Side-chain replacements in a nanobody against a DprA winged helix domain

An arginine, with its long aliphatic stem and positively charged tip, projects from a helix of the target, a DprA winged helix domain-containing protein from an unclassified Boseongicola. The same helix presents acidic side chains and small alanines to the binder, a nanobody. All structures here are modelled, and every effect on binding is a prediction rather than a measurement.

Target sequence: MDALDALEIATAYLRAAAPEFTVKDFSMNTGLNLDLATVTLDALASIGALEAGVGKGWDRSYVIKNRPSQRHGSF

Starting nanobody: EVQLQESGGGLVQAGGSLRLSCAASGSTSSIGYSGWYRQAPGKQREVVAVITSRGVIRYVDSVKGRFTISRDNAKNTVYLQMNSLKPEDTAVYYCNVGFRGNIDSDEWGKGTLVTVSS

The predicted pose of the binder on its target:
């Protein structure tokens, strides 16, 4: 699975995720392994879609700041 | 703009099967991933199955081996084959898609109700 697939899966999951979740919860729902899940969630945090909390590994937490979204490109 | 229409829900006894369809129309060339979601009474909506733009498939653990997501790109339609249904699968099922160039994704359709009786 490459990064594009992981990002699309993450985006799909986050449309229905609880406002706060752990890497464990995310991995269980998406099937992404710990390393790929963490890298993907951290990438979303770096662009402001999530806020990364404390913790490491499975216990690392995130809060949805704004739902992942794409502006409509036709204008 | 893409319009989505879910269909195929109904009442079925435990152990039975249903096939859900999600037909997309409009500006479908920008569709990336597709997904099925469900919301049971009193619970938060959850992802059930995702198929990515490159064809990678993921399921929530509770449906693995029982549900199959598929896509017919010629018809712009996504399916969810649901076998060995259980009462806990009772929910309103929704489809959704990731759109190329569409970043406002708070809209959900009416969904299609699946009721599984024991």

Numbering runs sequentially along each chain, without an antibody scheme. Initially, the binder's CDR2 loop meets target Asp5, Glu8 and Ile9, while Tyr33 of CDR1 and the framework residue Tyr37 flank target Ala12. The target's arginine, Arg15, is met by CDR3 and framework Trp108. Each candidate is built on and compared with the reference, the best design so far, and all replacements are in the binder.

1. Threonine 52 to tyrosine, valine 56 to arginine and isoleucine 103 to histidine make the nanobody far less likely to bind, by the model. In the reference, Thr52 hydrogen-bonds to target Asp5 and fits against Glu8 and Ile9, Val56 leans on Asp5, and Ile103 of CDR3 meets target Ser69 and Gln70. The candidate cannot be placed reliably, so crowding by the larger CDR2 side chains is only an inference.

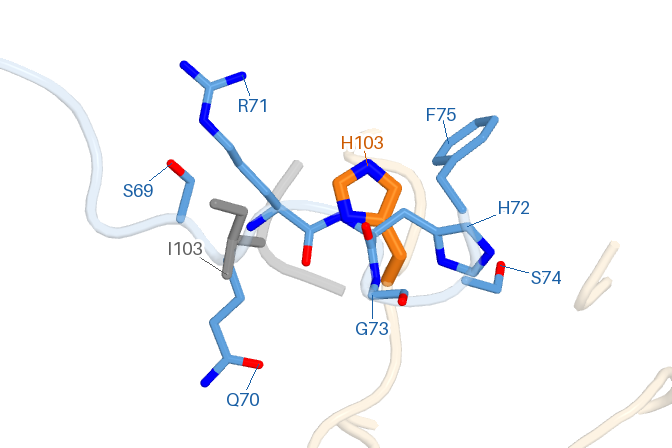
Isoleucine 103 to histidine, overlaid on the earlier pose near target Ser69 and Gln70, with the old side chain gray, the new one orange and target residues blue. In every panel, a dashed line is a polar contact in that particular model; the text follows the consensus of the predictions, so the two can differ.

2. With threonine 52 to isoleucine, serine 53 to leucine and asparagine 102 to phenylalanine, the candidate comes out far behind in the prediction. No dependable pose emerges. The CDR2 replacements remove hydroxyls that bond to target Asp5 and Glu8, plausibly leaving those acids facing hydrocarbon. Asn102 of CDR3 has no persistent contact to lose.

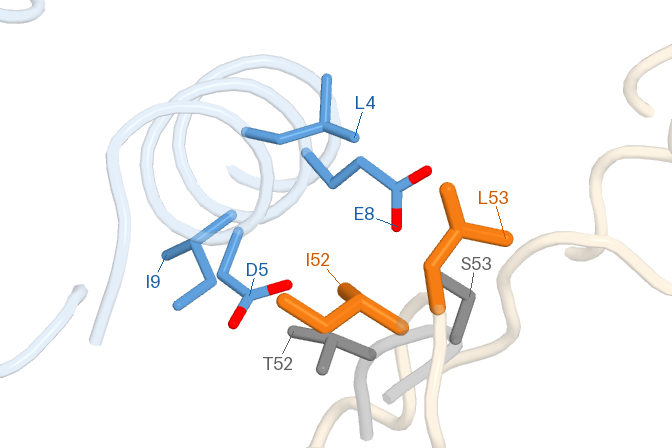
Threonine 52 to isoleucine and serine 53 to leucine, beside target Asp5, Glu8 and Ile9.

3. Arginine 54 to glycine, arginine 58 to tyrosine and isoleucine 103 to glycine are together predicted to be severely damaging. In CDR2, position 54 trades a salt bridge with target Asp2 for a backbone hydrogen bond to Asp5, and Tyr58 leaves target Met1 and Ile9 for the stretch from Asn29 to Gly31. Gly103 falls out of contact. The binder shifts, and although its Asp106 gains a salt bridge with target Arg15, its Tyr33 and Val50 come away from target Ala12.

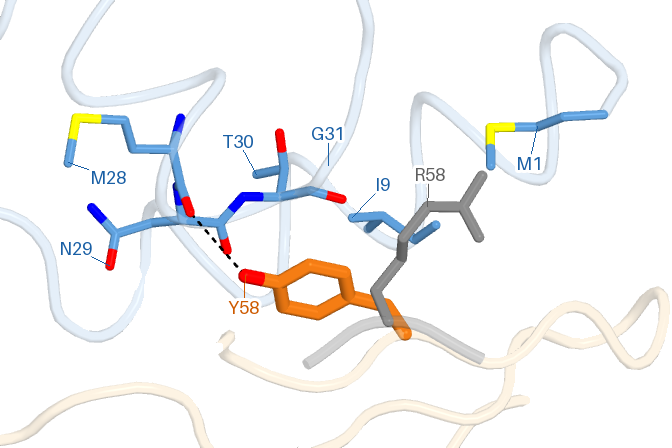
Arginine 58 to tyrosine, with target Met1, Ile9 and Asn29 to Gly31.

4. After glycine 32 to lysine, valine 50 to threonine and asparagine 96 to leucine, the modelled interface deteriorates. Leu96 of CDR3 still lies against target Arg15 but cannot form the asparagine's hydrogen bond. The more polar Thr50 of CDR2 meets target Ile9 instead of Ala12, and Lys32 of CDR1 finds no lasting partner. Either the lost bond or the reduced cover over Ala12 could contribute.

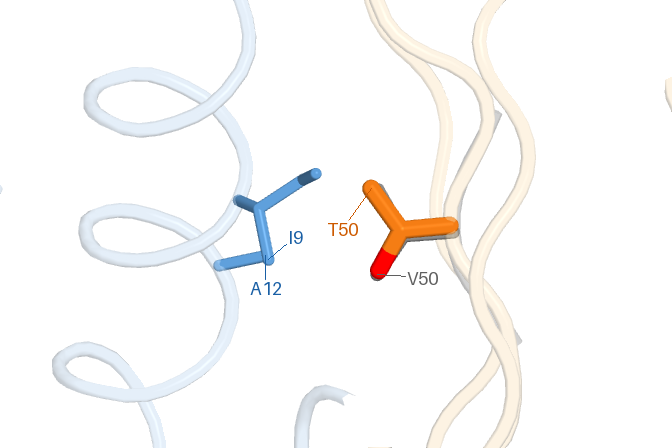
Valine 50 to threonine, near target Ile9 and Ala12.

5. Threonine 52 to lysine and serine 53 to arginine give what is expected to be a much weaker binder. The model finds no trustworthy placement for it. Positive charge might seem suited to target Asp5 and Glu8, but the original hydroxyls already reach these acids, and long side chains probably lack room.

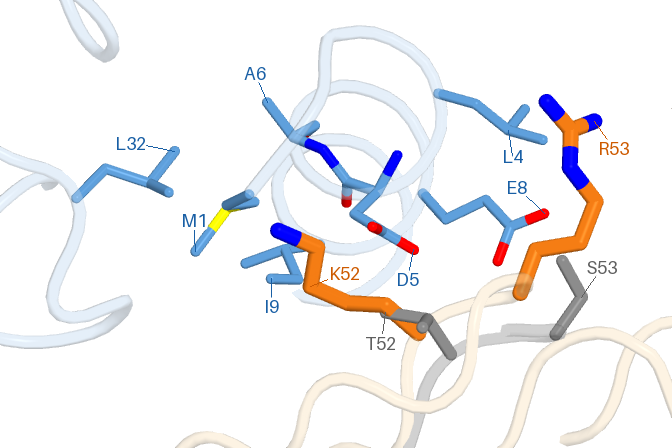
Threonine 52 to lysine and serine 53 to arginine, overlaid on the earlier pose by target Asp5, Glu8 and Ile9.

6. The candidate carrying glycine 32 to tyrosine and glutamate 107 to tyrosine is less likely to bind, by the model. Neither ring, in CDR1 or CDR3, engages the target consistently. The effect appears indirect: binder Tyr33 loses target Glu8 and Thr11, and binder Ser105 loses its backbone hydrogen bond to target Arg15, while new contacts form with target Ala18 and Asn29.

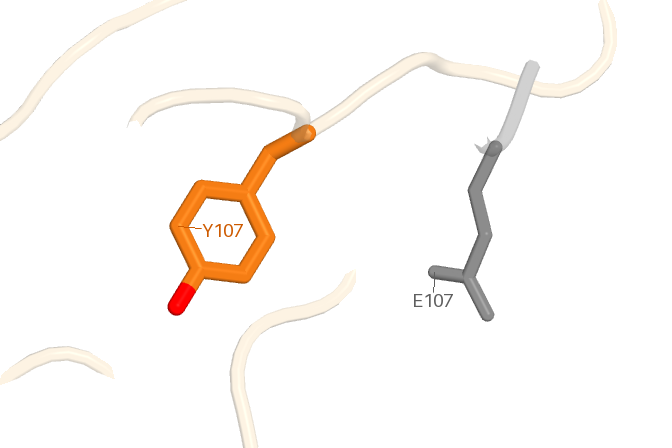
Glutamate 107 to tyrosine, with the old binder overlaid on the new pose and no target residue close enough to draw.

7. Tyrosine 33 to isoleucine with isoleucine 103 to lysine is predicted to be tolerated, with essentially no change. The smaller Ile33 keeps target Glu8 but not Thr11 or Ala12, and Lys103 stays clear of the target. The same gains at target Ala18 and Asn29 appear as in candidate 6 and may offset these losses. The starting design remains the reference.

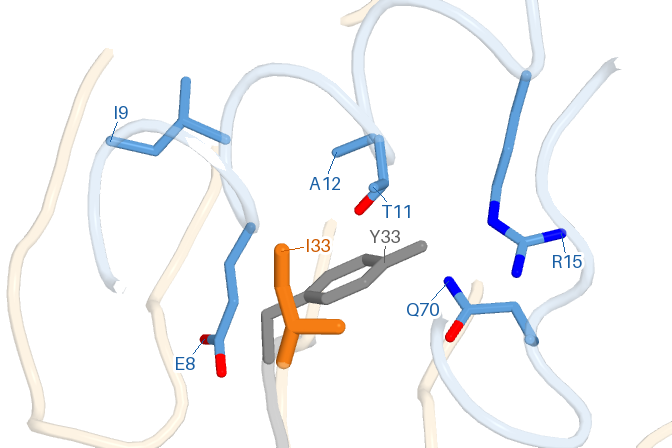
Tyrosine 33 to isoleucine, facing target Glu8, Thr11 and Ala12.

8. When threonine 52 to tyrosine, serine 53 to leucine and asparagine 102 to tyrosine are combined, the modelled interface deteriorates sharply. The pose is too uncertain to assign contacts. Tyrosine retains a hydroxyl but carries it much farther from the backbone than threonine does, so size probably matters as well as polarity opposite target Asp5 and Glu8.

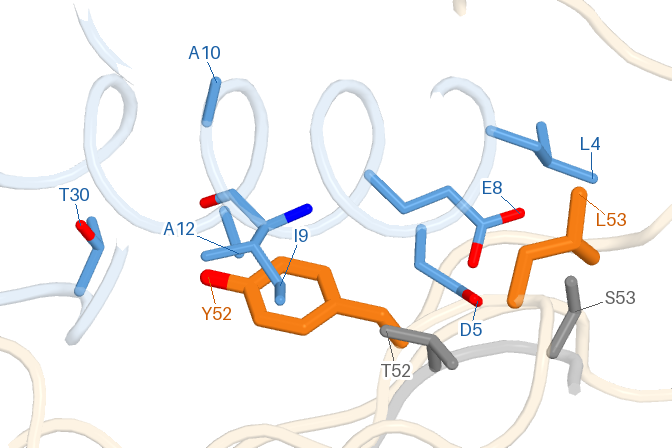
Threonine 52 to tyrosine and serine 53 to leucine, overlaid on the earlier pose near target Asp5, Glu8 and Ile9.

9. With arginine 54 to serine and isoleucine 103 to valine, the candidate comes out ahead in the prediction. Ser54 gives up the salt bridge with target Asp2 and hydrogen-bonds to Asp5, extending the row of short hydroxyl side chains in CDR2. Val103 no longer reaches target Ser69 or Gln70. The new bond is an appealing explanation, although the two replacements are not tested separately. Both pass into the new reference.

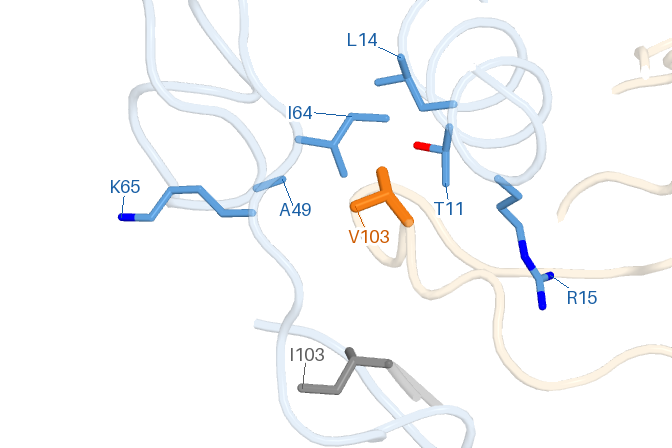
Isoleucine 103 to valine, with the old binder overlaid on the new pose near target Thr11, Leu14 and Arg15.

10. Tyrosine 33 to aspartate, asparagine 102 to lysine and valine 103 to leucine leave the nanobody much less likely to bind, by the model. No credible pose is obtained. Positions 102 and 103 have little contact to lose, so suspicion falls on Asp33, which removes the ring covering target Glu8, Thr11 and Ala12 and could repel the glutamate.

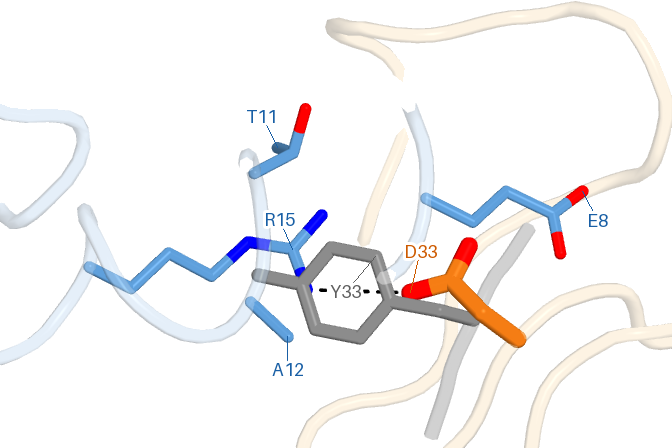
Tyrosine 33 to aspartate, with target Glu8, Thr11, Ala12 and Arg15.

11. Valine 97 to proline, glycine 98 to serine and glycine 101 to arginine, all in CDR3, are jointly predicted to be advantageous. Position 97 loses a backbone hydrogen bond to target Arg15, Pro97 and Ser98 only graze target Gln70, and Arg101 has no regular partner. Elsewhere, binder Arg58 gains contact with target Met1, and binder Trp108 with target Ala16. The local contacts do not explain the improvement, which may reflect a less flexible loop. All three replacements are carried forward.

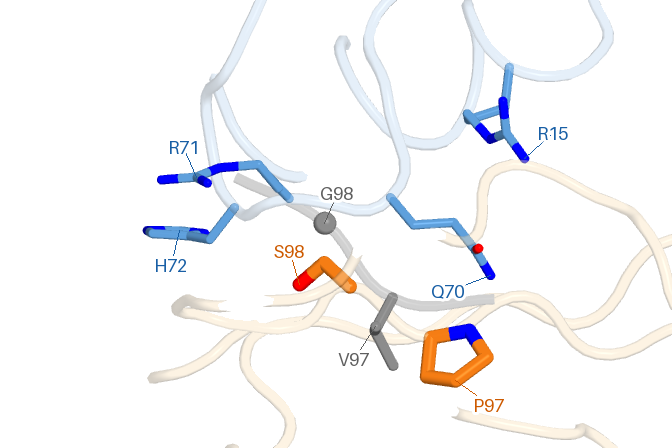
Valine 97 to proline and glycine 98 to serine, near target Arg15 and Gln70.

12. Arginine 58 to histidine, tyrosine 59 to phenylalanine and asparagine 96 to tyrosine yield a nanobody expected to be a weaker binder. His58 loses target Met1 but keeps Ile9 and bonds to the backbone of Asn29 and Thr30, while neighbouring Phe59 loses a faint contact with that stretch. Tyr96 rests against target Arg15 and bonds to the Gln70 backbone. As in candidate 4, position 96 no longer hydrogen-bonds to Arg15, a possible common cost.

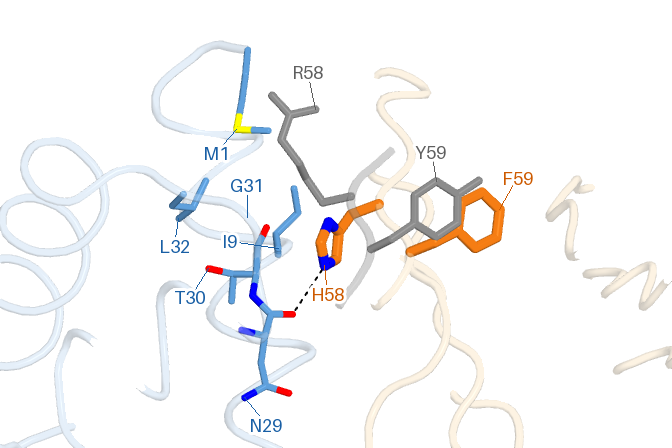
Arginine 58 to histidine and tyrosine 59 to phenylalanine, beside target Ile9, Asn29 and Thr30.

13. On making aspartate 104 to leucine and serine 105 to alanine, the modelled interface deteriorates greatly. Leu104 brings a previously unengaged CDR3 position against the hydrophobic target residues Leu14 and Ile64, whereas Ala105 forfeits a hydrogen bond to target Gln70. The binder moves toward target Tyr13, and its framework residues Tyr37 and Arg45 lose their packing against target Ala12 and Ala16. The new hydrophobic contact apparently does not repay this rearrangement.

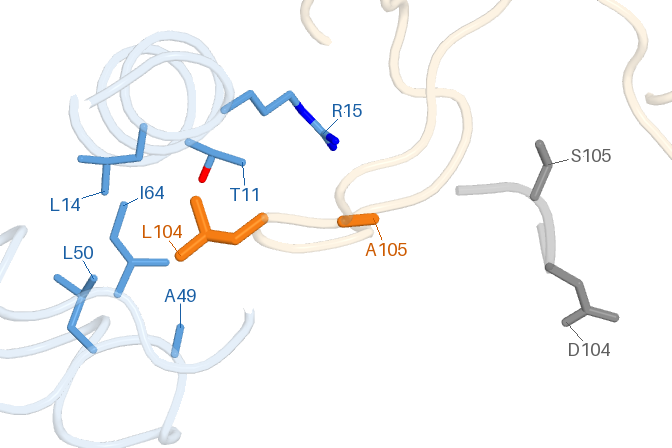
Aspartate 104 to leucine and serine 105 to alanine, with the old binder overlaid on the new pose near target Leu14, Arg15 and Ile64.

14. Tyrosine 33 to methionine, phenylalanine 99 to aspartate and arginine 100 to glutamate put the candidate far behind in the prediction. Met33 preserves the contacts with target Glu8, Thr11 and Ala12. In CDR3, Asp99 loses a backbone-to-backbone hydrogen bond with target Gln70, and Glu100 drifts from target Arg71 and His72. These modest changes do not fully account for so large an effect.

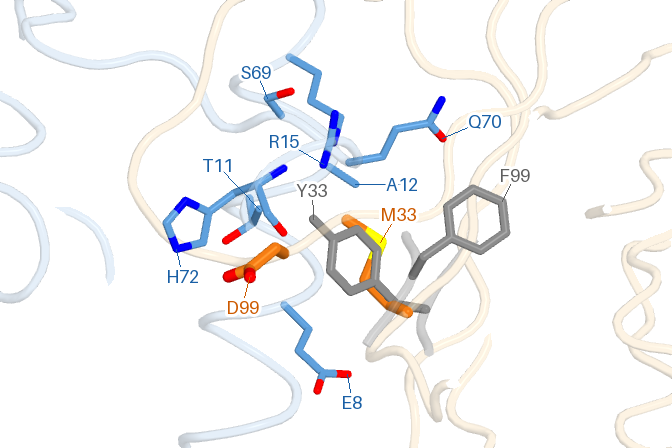
Tyrosine 33 to methionine and phenylalanine 99 to aspartate, with target Glu8, Thr11, Ala12 and Gln70.

15. The combination of tyrosine 33 to arginine, arginine 58 to tyrosine and aspartate 106 to glutamate is predicted to be highly damaging. Arg33 loses target Ala12, and Glu106 of CDR3 holds target Arg15 through a backbone hydrogen bond in place of the salt bridge. As in candidate 3, Tyr58 abandons target Met1 and Ile9 for Asn29 to Gly31 and the pose shifts, suggesting that this ring may draw the binder out of position.

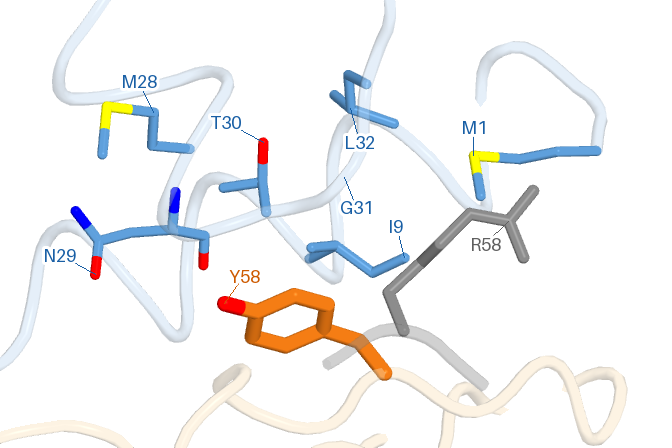
Arginine 58 to tyrosine, among target Met1, Ile9, Asn29, Thr30 and Gly31.

16. With phenylalanine 99 to histidine, valine 103 to methionine and aspartate 106 to asparagine, a weaker binder is expected. None of the new side chains stays in touch with the target. Position 99 loses its backbone bond to target Gln70, and neutral Asn106 loses both the salt bridge with target Arg15 and the contacts with Ser69 and Gln70. The missing charge is a plausible contributor.

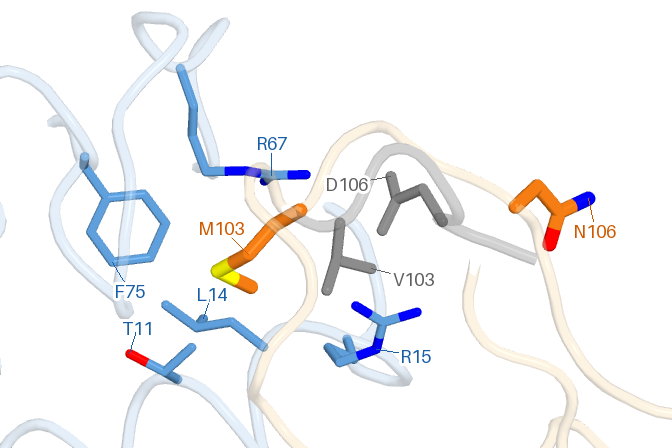
Aspartate 106 to asparagine and valine 103 to methionine, with the old binder overlaid on the new pose near target Thr11, Leu14 and Arg15.

17. Proline 97 to valine, aspartate 104 to leucine and serine 105 to alanine make the nanobody more likely to bind, by the model. The pose shifts, and Leu104 settles against target Ile47, Ala49 and Arg67 while its backbone bonds to Arg15. Ala105 loses the bond to target Gln70, and binder Arg45 gains one to the Arg15 backbone. Only Val97 distinguishes this candidate from candidate 13. Since it makes no sustained contact, it probably acts by freeing the backbone from proline's constraint. The candidate becomes the reference.

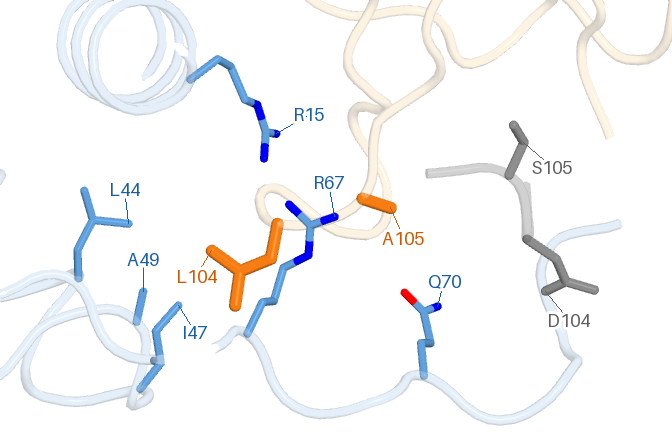
Aspartate 104 to leucine and serine 105 to alanine, with the old binder overlaid on the new pose near target Arg15, Ile47, Ala49 and Arg67.

Candidate 17 is the best design overall and comes out far ahead of the start in the prediction, with a confidently modelled interface. It carries Ser54, Ser98, Arg101, Val103, Leu104 and Ala105, with position 97 restored to valine.

Final nanobody: EVQLQESGGGLVQAGGSLRLSCAASGSTSSIGYSGWYRQAPGKQREVVAVITSSGVIRYVDSVKGRFTISRDNAKNTVYLQMNSLKPEDTAVYYCNVSFRRNVLADEWGKGTLVTVSS

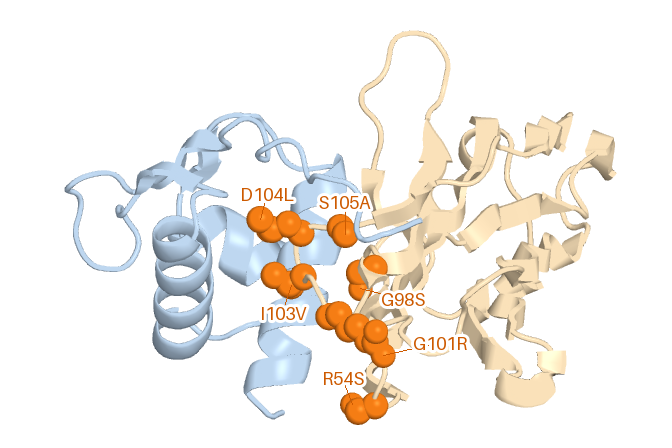
The final complex, with the target pale blue, the binder pale orange and the side chains that differ from the start as orange spheres.

For this target, the predictions favor short hydroxyl side chains at binder positions 52 to 54, facing target Asp5 and Glu8. They favor Tyr33, Tyr37 and Val50 around target Ala12, although isoleucine at 33 is tolerated in one combination, and Arg58 reaching target Ile9, Tyr13 and the Thr30 backbone. Target Arg15 is best served by an aspartate at binder position 106 for its charge, with Tyr37 and Trp108 alongside it and a hydrogen bond from Tyr33. Hydrophobic CDR3 residues complete the interface, Val103 against target Leu7 and Thr11, and Leu104 against target Ile47, Ala49 and Arg67.

The clearest thing to avoid is proline at 97 alongside Leu104 and Ala105. The predictions also disfavor bulky or long basic side chains at 52 and 53, charge at 33, rings at 58, and replacing Asn96 or Asp106, though each of these is seen only in company with other replacements.